Biochemist: What is the target, and where does the binder sit?

Structural biologist: It is LYR motif-containing protein 5A. The site is a mostly helical surface that mixes hydrophobic side chains with tyrosines, lysines and arginines.

Biochemist: The target sequence is: MTNPLRGEVIRLYKNLLYLGREYPKGTAYFRERLKTAFMKNKDVTDPEKIQKLIDRGDFVIKELEALYYLRKYRAMKKRYYEPEH

The starting design, a 94-residue minibinder, is: NEEWREAEKKIDELLDRALERFGNFGEPDKISGLSDEEKEEAFEEIKEKQRELLRLAKEEKKAIKEGDKEEAAELDKEDLEIYKEILEILEALQ

Predicted starting complex, target first:
């Protein structure tokens, strides 16, 4: 890993691990996919390529957050129709 | 209902696609042909639609509490349309 962007790569990894907690197929499934993706890129040293990888990862974060929002919204709405006992 | 189930199934599909693209980070891959500016505009549109969903949810909750079944059904239709629009934007980003 190149030293100028090491902190950003670590930040990205931690943020994605956090988002994996909500993944519908389970945290272990998400974590294995995340580990595989980072291992495939462990030898990349070109700062421009590393920045592009960081940007791609941040884009995935935004996609996951938007999709999680929709799941949470739907769950909230379903409760409006549940009878109270 | 069946339309809501289809939309929910689409969410899971898009989650898997996003994670699959994540696994291909190091390869030159097809990201959509959208520029960074177009992607940013898409997420701003999603945020705007998410705010509209929240507004509709408040109205729908009120209609249900008041027993206004016709209003609740109308709001649910509006919800579904906006929900599907968000999904279409997200799919186009992939």
């Amino acid at each position: 890993m190149t030293n100028p962007l090491r902190g950003e790569v670590i930040r990205l990894y931690k943020n994605l691990l956090y988002l994996g907690r909500e993944y519908p197929k389970g945290t272990a499934y998400f974590r294995e996919r995340l580990k595989t993706a980072f291992m495939k890129n462990k030898d990349v040293t070109d700062p421009e390529k590393i920045q592009k990888l960081i940007d791609r990862g941040d884009f995935v974060i935004k996609e996951l957050e938007a999709l999680y929002y929709l799941r949470k919204y739907r769950a909230m709405k379903k409760r409006y129709y549940e009878p109270e006992h | 209902n069946e339309e809501w189930r289809e939309a929910e199934k689409k969410i899971d599909e898009l989650l898997d696609r996003a994670l699959e693209r994540f696994g291909n980070f190091g390869e030159p891959d097809k990201i959509s042909g959208l520029s960074d500016e177009e992607k940013e505009e898409a997420f701003e549109e999603i945020k705007e639609k998410q705010r509209e969903l929240l507004r509709l949810a408040k109205e729908e909750k009120k209609a249900i509490k008041e027993g206004d079944k016709e209003e609740a059904a109308e709001l649910d239709k509006e919800d579904l349309e906006i929900y599907k629009e968000i999904l279409e934007i997200l799919e186009a980003l992939q």

What kind of evidence do we have?

Structural biologist: Every structure and binding outcome here is a prediction from modeling, not a measurement. Each design is compared with the template, the best design so far.

Biochemist: Take I11N. In the binder's first helix, Ile11 rests against target Leu67, Leu70 and Arg71.

Structural biologist: The edit is computed to be neutral, so the template stays. Asn11 gives up that packing but hydrogen-bonds to the Leu67 backbone, which may compensate.

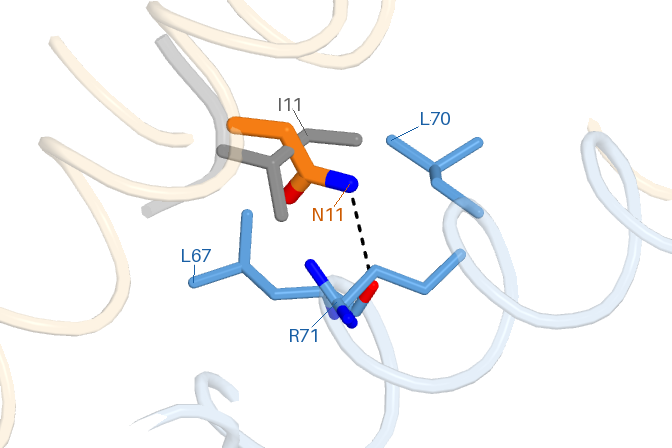
I11N beside target Leu67, Leu70 and Arg71, with the old side chain gray, the new one orange and target residues blue. In every panel, a dashed line is a polar contact in that particular model; only those that persist from model to model count as bonds in the text.

Biochemist: What about L54D, where a leucine in the second helix only grazes target Tyr69 and Tyr73?

Structural biologist: No real change is computed. Asp54 hydrogen-bonds to Tyr69, but that bond may only repay the cost of taking a carboxylate partly out of water.

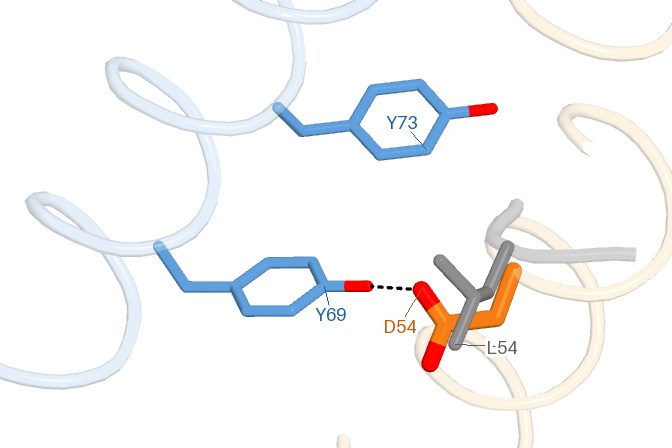
L54D with target Tyr69 and Tyr73.

Biochemist: L15Y changes a first-helix leucine nestled among target Tyr23, Pro24, Leu67 and Tyr68.

Structural biologist: That is computed to be unfavorable, and we keep the leucine. Tyr15 retains Tyr23 and Leu67 and reaches Leu64, but loses Pro24 and Tyr68. The larger ring probably fits this hollow less well.

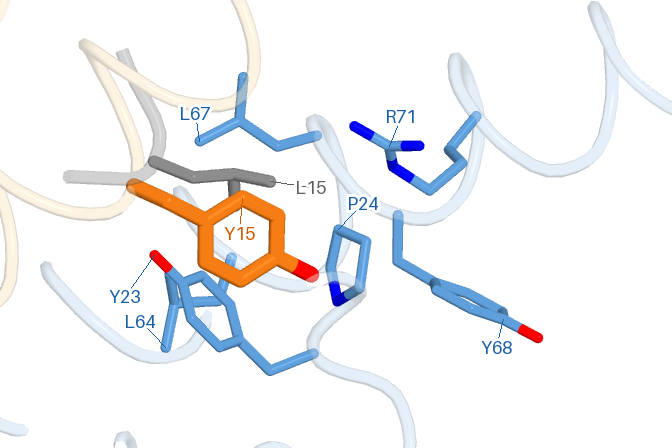
L15Y with target Tyr23, Pro24, Leu64, Leu67, Tyr68 and Arg71.

Biochemist: And K58R? Lys58, in the second helix, has no lasting contact with the target.

Structural biologist: It is computed to be neutral. Arg58 finds no partner either, and the charge is unchanged.

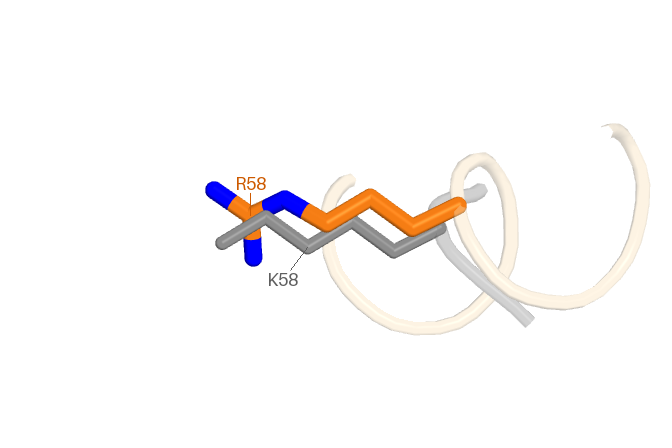
K58R, with no target residue close enough to draw.

Biochemist: Further along that helix, Lys61 lies against target Tyr80. What does K61L do?

Structural biologist: The computed result matches the template. Leu61 also meets Tyr80, presumably supplying the same sort of hydrocarbon surface as the lysine's stem.

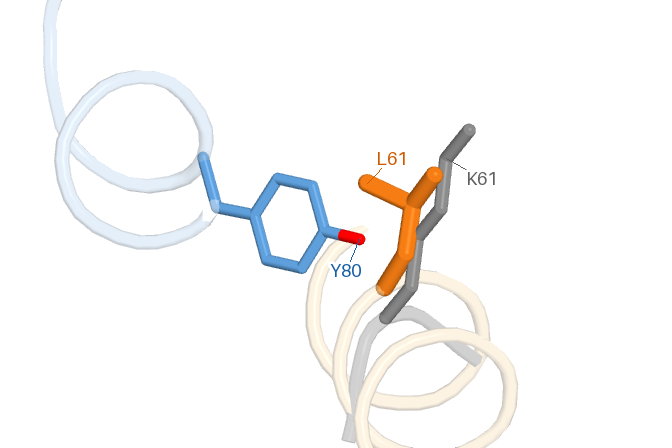
K61L with target Tyr80.

Biochemist: Now pair K61M, at that Tyr80 contact, with D76Y. Asp76, in the third helix, forms a salt bridge with target Lys77.

Structural biologist: Together they are computed to be unfavorable, and neither is kept. Met61 stays on Tyr80, while Tyr76 trades the salt bridge for contact with Tyr81. Binder Asp79 also stops packing against Lys77. I suspect the lost charge pair, though neither edit is tested alone.

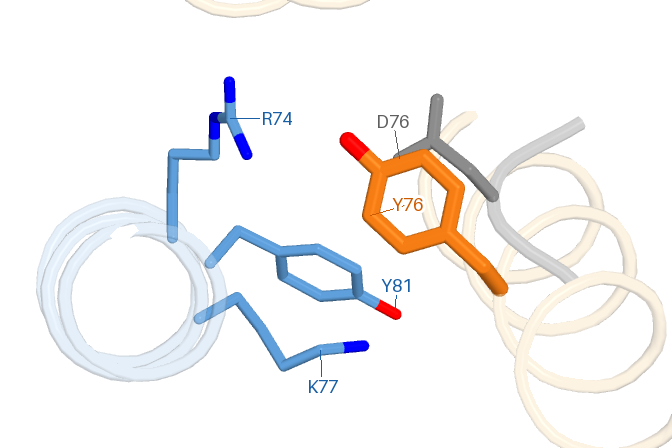
D76Y with target Arg74, Lys77 and Tyr81.

Biochemist: How about E20D with F25M? Glu20, in the first helix, has no regular partner, and Phe25, in the following loop, touches target Leu53, Arg56 and Gly57.

Structural biologist: This pair is computed to be neutral. Asp20 gains a salt bridge to target Arg33. Met25 loses Gly57 but keeps the other contacts, including a backbone hydrogen bond to Arg56. The effects may cancel, or both may be small.

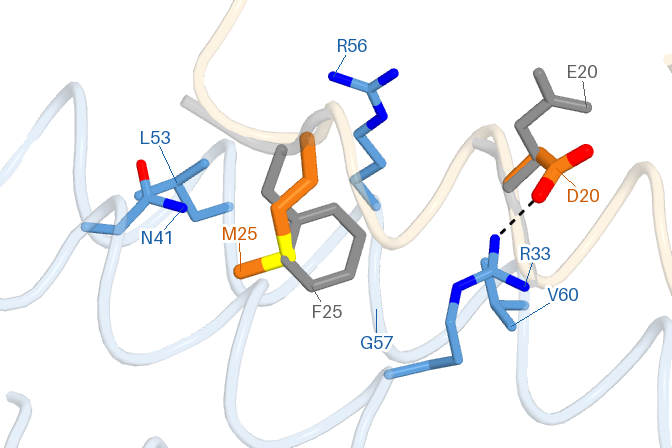
F25M and E20D with target Arg33, Asn41, Leu53, Arg56, Gly57 and Val60.

Biochemist: F43I replaces a second-helix ring that covers target Phe59, Lys62 and Glu63.

Structural biologist: Predicted binding holds steady. Ile43 lets go of Glu63 but still meets Phe59 and Lys62, so a smaller hydrophobic group seems sufficient.

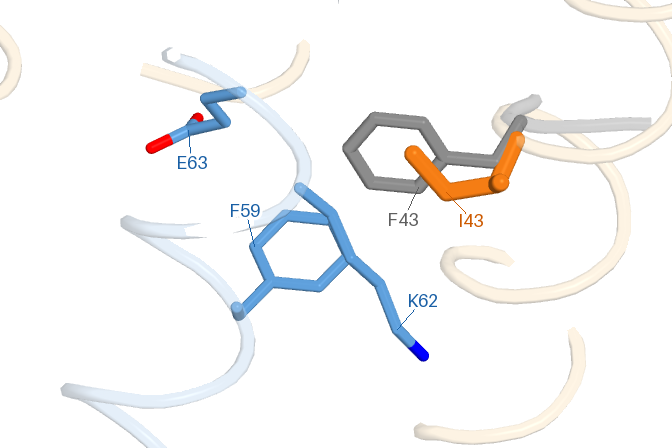
F43I with target Phe59, Lys62 and Glu63.

Biochemist: A turn earlier, binder Lys39 also leans on Phe59. What happens with K39M?

Structural biologist: Again the edit is computed to be neutral. Met39 keeps the contact, suggesting that the ring needs a nonpolar chain beside it more than a charge.

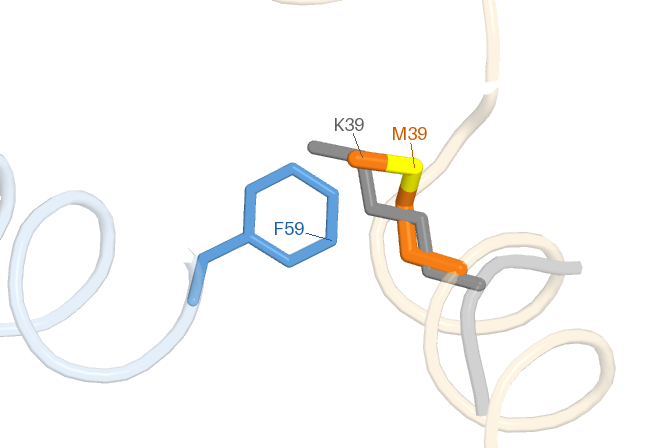
K39M with target Phe59.

Biochemist: Consider G23E with I31Q. Gly23, near the first helix's end, makes a backbone hydrogen bond to target Lys40, and Ile31, in the loop, touches target Arg56.

Structural biologist: The combination is computed to be favorable and becomes the template. Glu23 lies against target Arg33 and Thr36 and forms a salt bridge with Arg33, while Gln31 stays on Arg56. Binder Asn24 now hydrogen-bonds to Lys40, and the binder's Leu15 gains a backbone hydrogen bond to target Tyr23. Glutamate plausibly fills empty space and steadies the helix better than glycine, but the two edits share the credit.

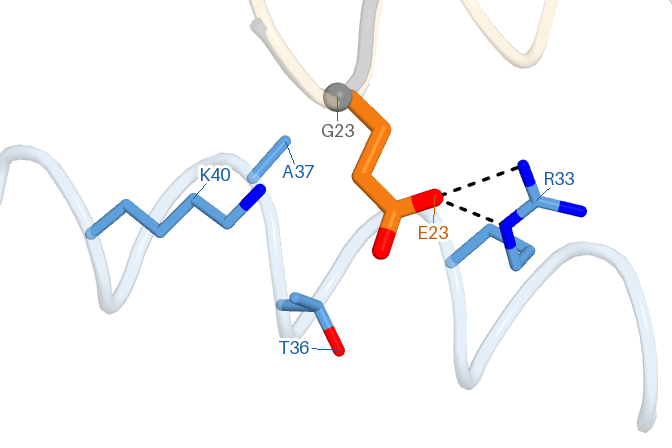
G23E with target Arg33, Thr36, Ala37 and Lys40.

Biochemist: On this template, what about L15F with I64V? Leu15 sits among target Tyr23, Pro24, Leu67 and Tyr68, and Ile64, in the second helix, touches target Tyr80 and Tyr81.

Structural biologist: That design is computed to be strongly unfavorable and is dropped. Phe15 keeps the leucine's partners and adds Leu64 and Arg71, yet binder Asp12 loses its salt bridge to Arg71 and Ile11 loses Leu67. Val64 no longer reaches Tyr80. The ring may crowd its neighbors, although the valine could contribute too.

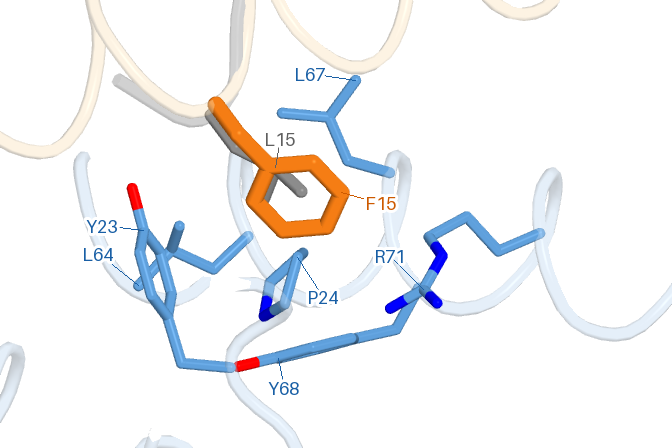
L15F with target Tyr23, Pro24, Leu64, Leu67, Tyr68 and Arg71.

Biochemist: And L15T alone, in that same hollow?

Structural biologist: It too is computed to be unfavorable, by a wide margin, so Leu15 remains. Of the hollow's residues, Thr15 touches only Tyr23. Threonine is probably too short and polar, while the aromatic rings seem too bulky.

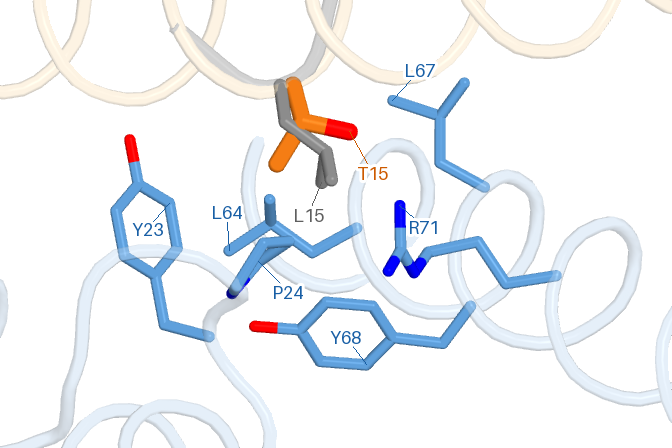
L15T with target Tyr23, Pro24, Leu64, Leu67, Tyr68 and Arg71.

Biochemist: Take F22M with L53F. First-helix Phe22 contacts target Leu16, Leu34, Ala37, Phe38, Gly57 and Val60. The binder's Leu53, in the second helix, meets target Tyr73 through packing and a backbone hydrogen bond.

Structural biologist: The outcome is computed to be neutral. Met22 keeps Leu16, Leu34 and Val60 and shifts toward Phe30 and Arg33, while binder Phe25 moves onto Leu16, Gly57 and Val60. Phe53 adds Tyr69 and Leu70. The packing seems rearranged without a net benefit.

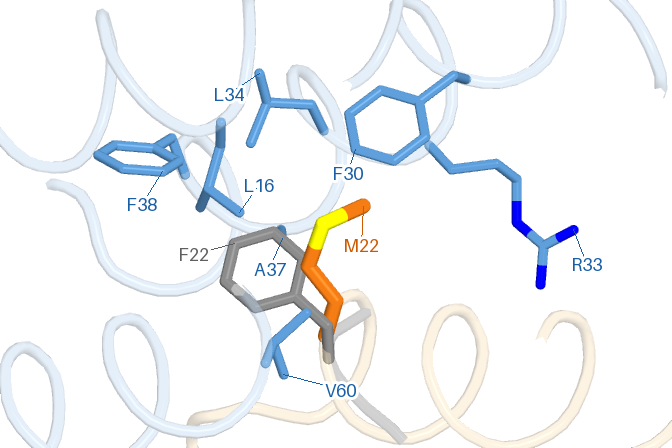
F22M with target Leu16, Phe30, Arg33, Leu34, Ala37, Phe38 and Val60.

Biochemist: What does F22L do by itself in that hydrophobic pocket?

Structural biologist: This edit is computed to be favorable, and it joins the template. Leu22 touches only Leu16 and Val60, but binder Phe25 now reaches target Phe38, and binder Pro28 meets target Arg56. A compact leucine may let the loop settle better, though the contacts don't fully explain the gain.

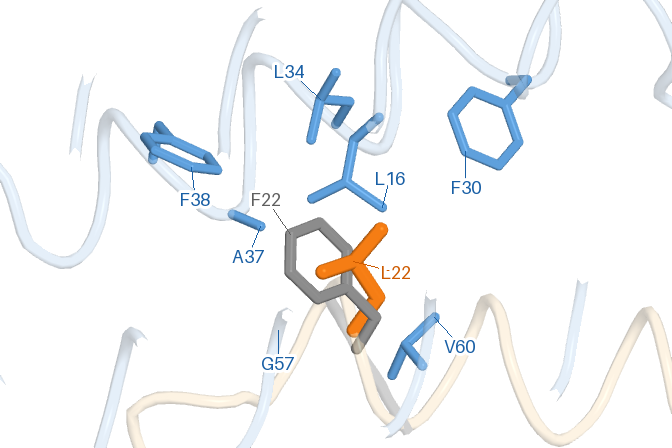
F22L with target Leu16, Phe30, Leu34, Ala37, Phe38, Gly57 and Val60.

Biochemist: In the third helix, Leu87 rests on target Leu70. How does L87V fare?

Structural biologist: It is computed to make little difference. Val87 hardly reaches Leu70, but binder Ile11, Tyr83 and Ile86 also cover that residue, perhaps sufficiently.

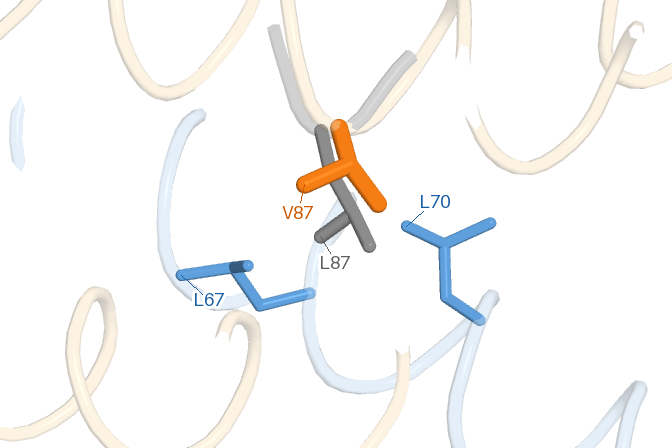
L87V with target Leu67 and Leu70.

Biochemist: L56F changes a second-helix leucine that just brushes target Tyr73.

Structural biologist: The prediction is essentially unchanged. Phe56 makes no lasting target contact, so its extra surface apparently goes unused.

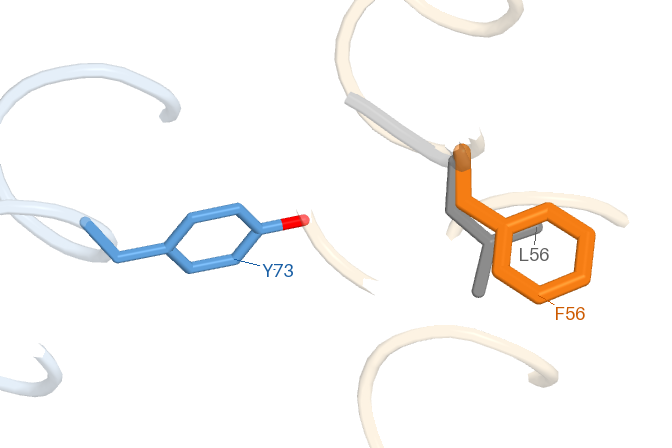
L56F with target Tyr73.

Biochemist: Near the start of the first helix, Trp4 lies against target Arg74. What about W4F?

Structural biologist: That swap is computed to be unfavorable, so tryptophan stays. Phe4 still touches Arg74, but binder Glu8 no longer packs against it, and Pro28 and Gln31 lose target Arg56. Tryptophan's broader, electron-rich ring probably suits the arginine's positive charge better.

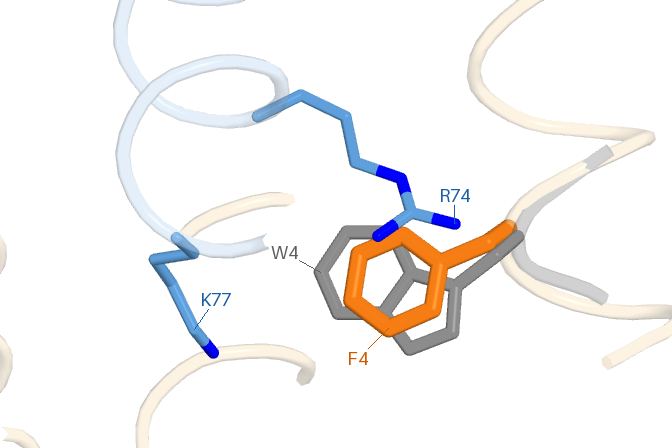
W4F with target Arg74 and Lys77.

Biochemist: K61D reverses the charge of the binder lysine lying on target Tyr80.

Structural biologist: It is computed to be neutral, even though Asp61 loses the contact. Position 61 seems to matter little, which adds to my suspicion of D76Y in the earlier pair.

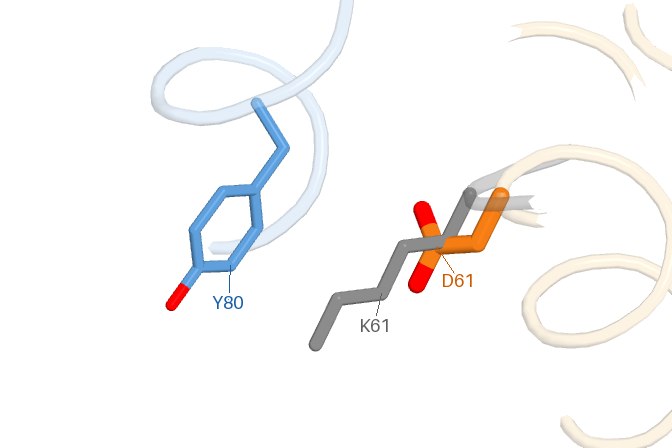
K61D with target Tyr80.

Biochemist: What of D12Q with L93E? First-helix Asp12 forms a salt bridge with target Arg71, and third-helix Leu93 touches target Phe59.

Structural biologist: No appreciable shift is computed, and the template stands. Gln12 loses the bridge and only skims target Tyr23, Pro24 and Lys25. Glu93 keeps Phe59 but sits near the like-charged Glu63. Water may soften both changes. This also suggests that losing the Arg71 bridge is not enough to explain the design containing L15F.

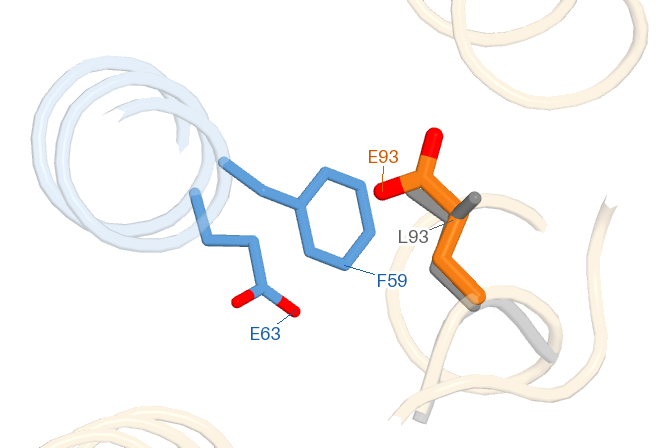
L93E with target Phe59 and Glu63.

Biochemist: Which design comes out best overall?

Structural biologist: The one carrying G23E, I31Q and F22L. It is predicted to bind far better than the start, with a confidently modeled interface.

Its sequence is: NEEWREAEKKIDELLDRALERLENFGEPDKQSGLSDEEKEEAFEEIKEKQRELLRLAKEEKKAIKEGDKEEAAELDKEDLEIYKEILEILEALQ

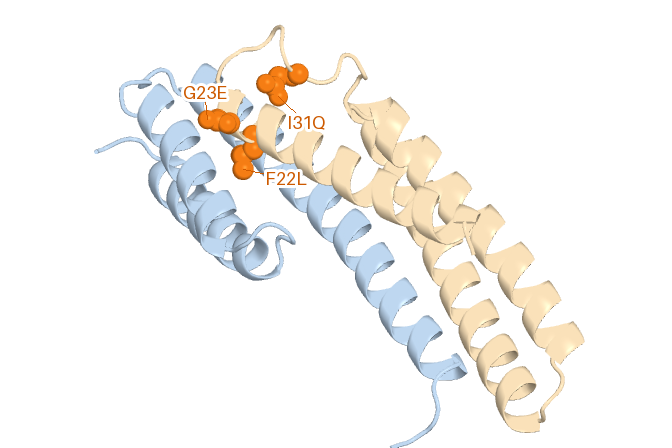
The final complex, with the target pale blue, the binder pale orange and side chains that differ from the start as orange spheres.

Biochemist: So what does this target want from a binder?

Structural biologist: The predictions favor well-fitted hydrophobic side chains along the first helix: leucine at 15 between target Tyr23 and Leu67, leucine at 22 against Leu16 and Val60, and tryptophan at 4 against Arg74. They also favor Glu23 beside target Arg33, together with Gln31 on Arg56.

The other helices cover target Phe59, Leu70 and Tyr73 with largely nonpolar contacts, and binder Glu60, Asp76 and Asp79 offer negative charges to Lys77. Binder positions 11, 39, 43, 54, 56, 58, 61 and 87 tolerate the substitutions tried, without a predicted gain.

The predictions argue against aromatic or small polar residues at 15, a smaller ring at 4 and, less certainly, replacing the acid at 76. They favor a side chain that fits its pocket over one that simply touches more of the target.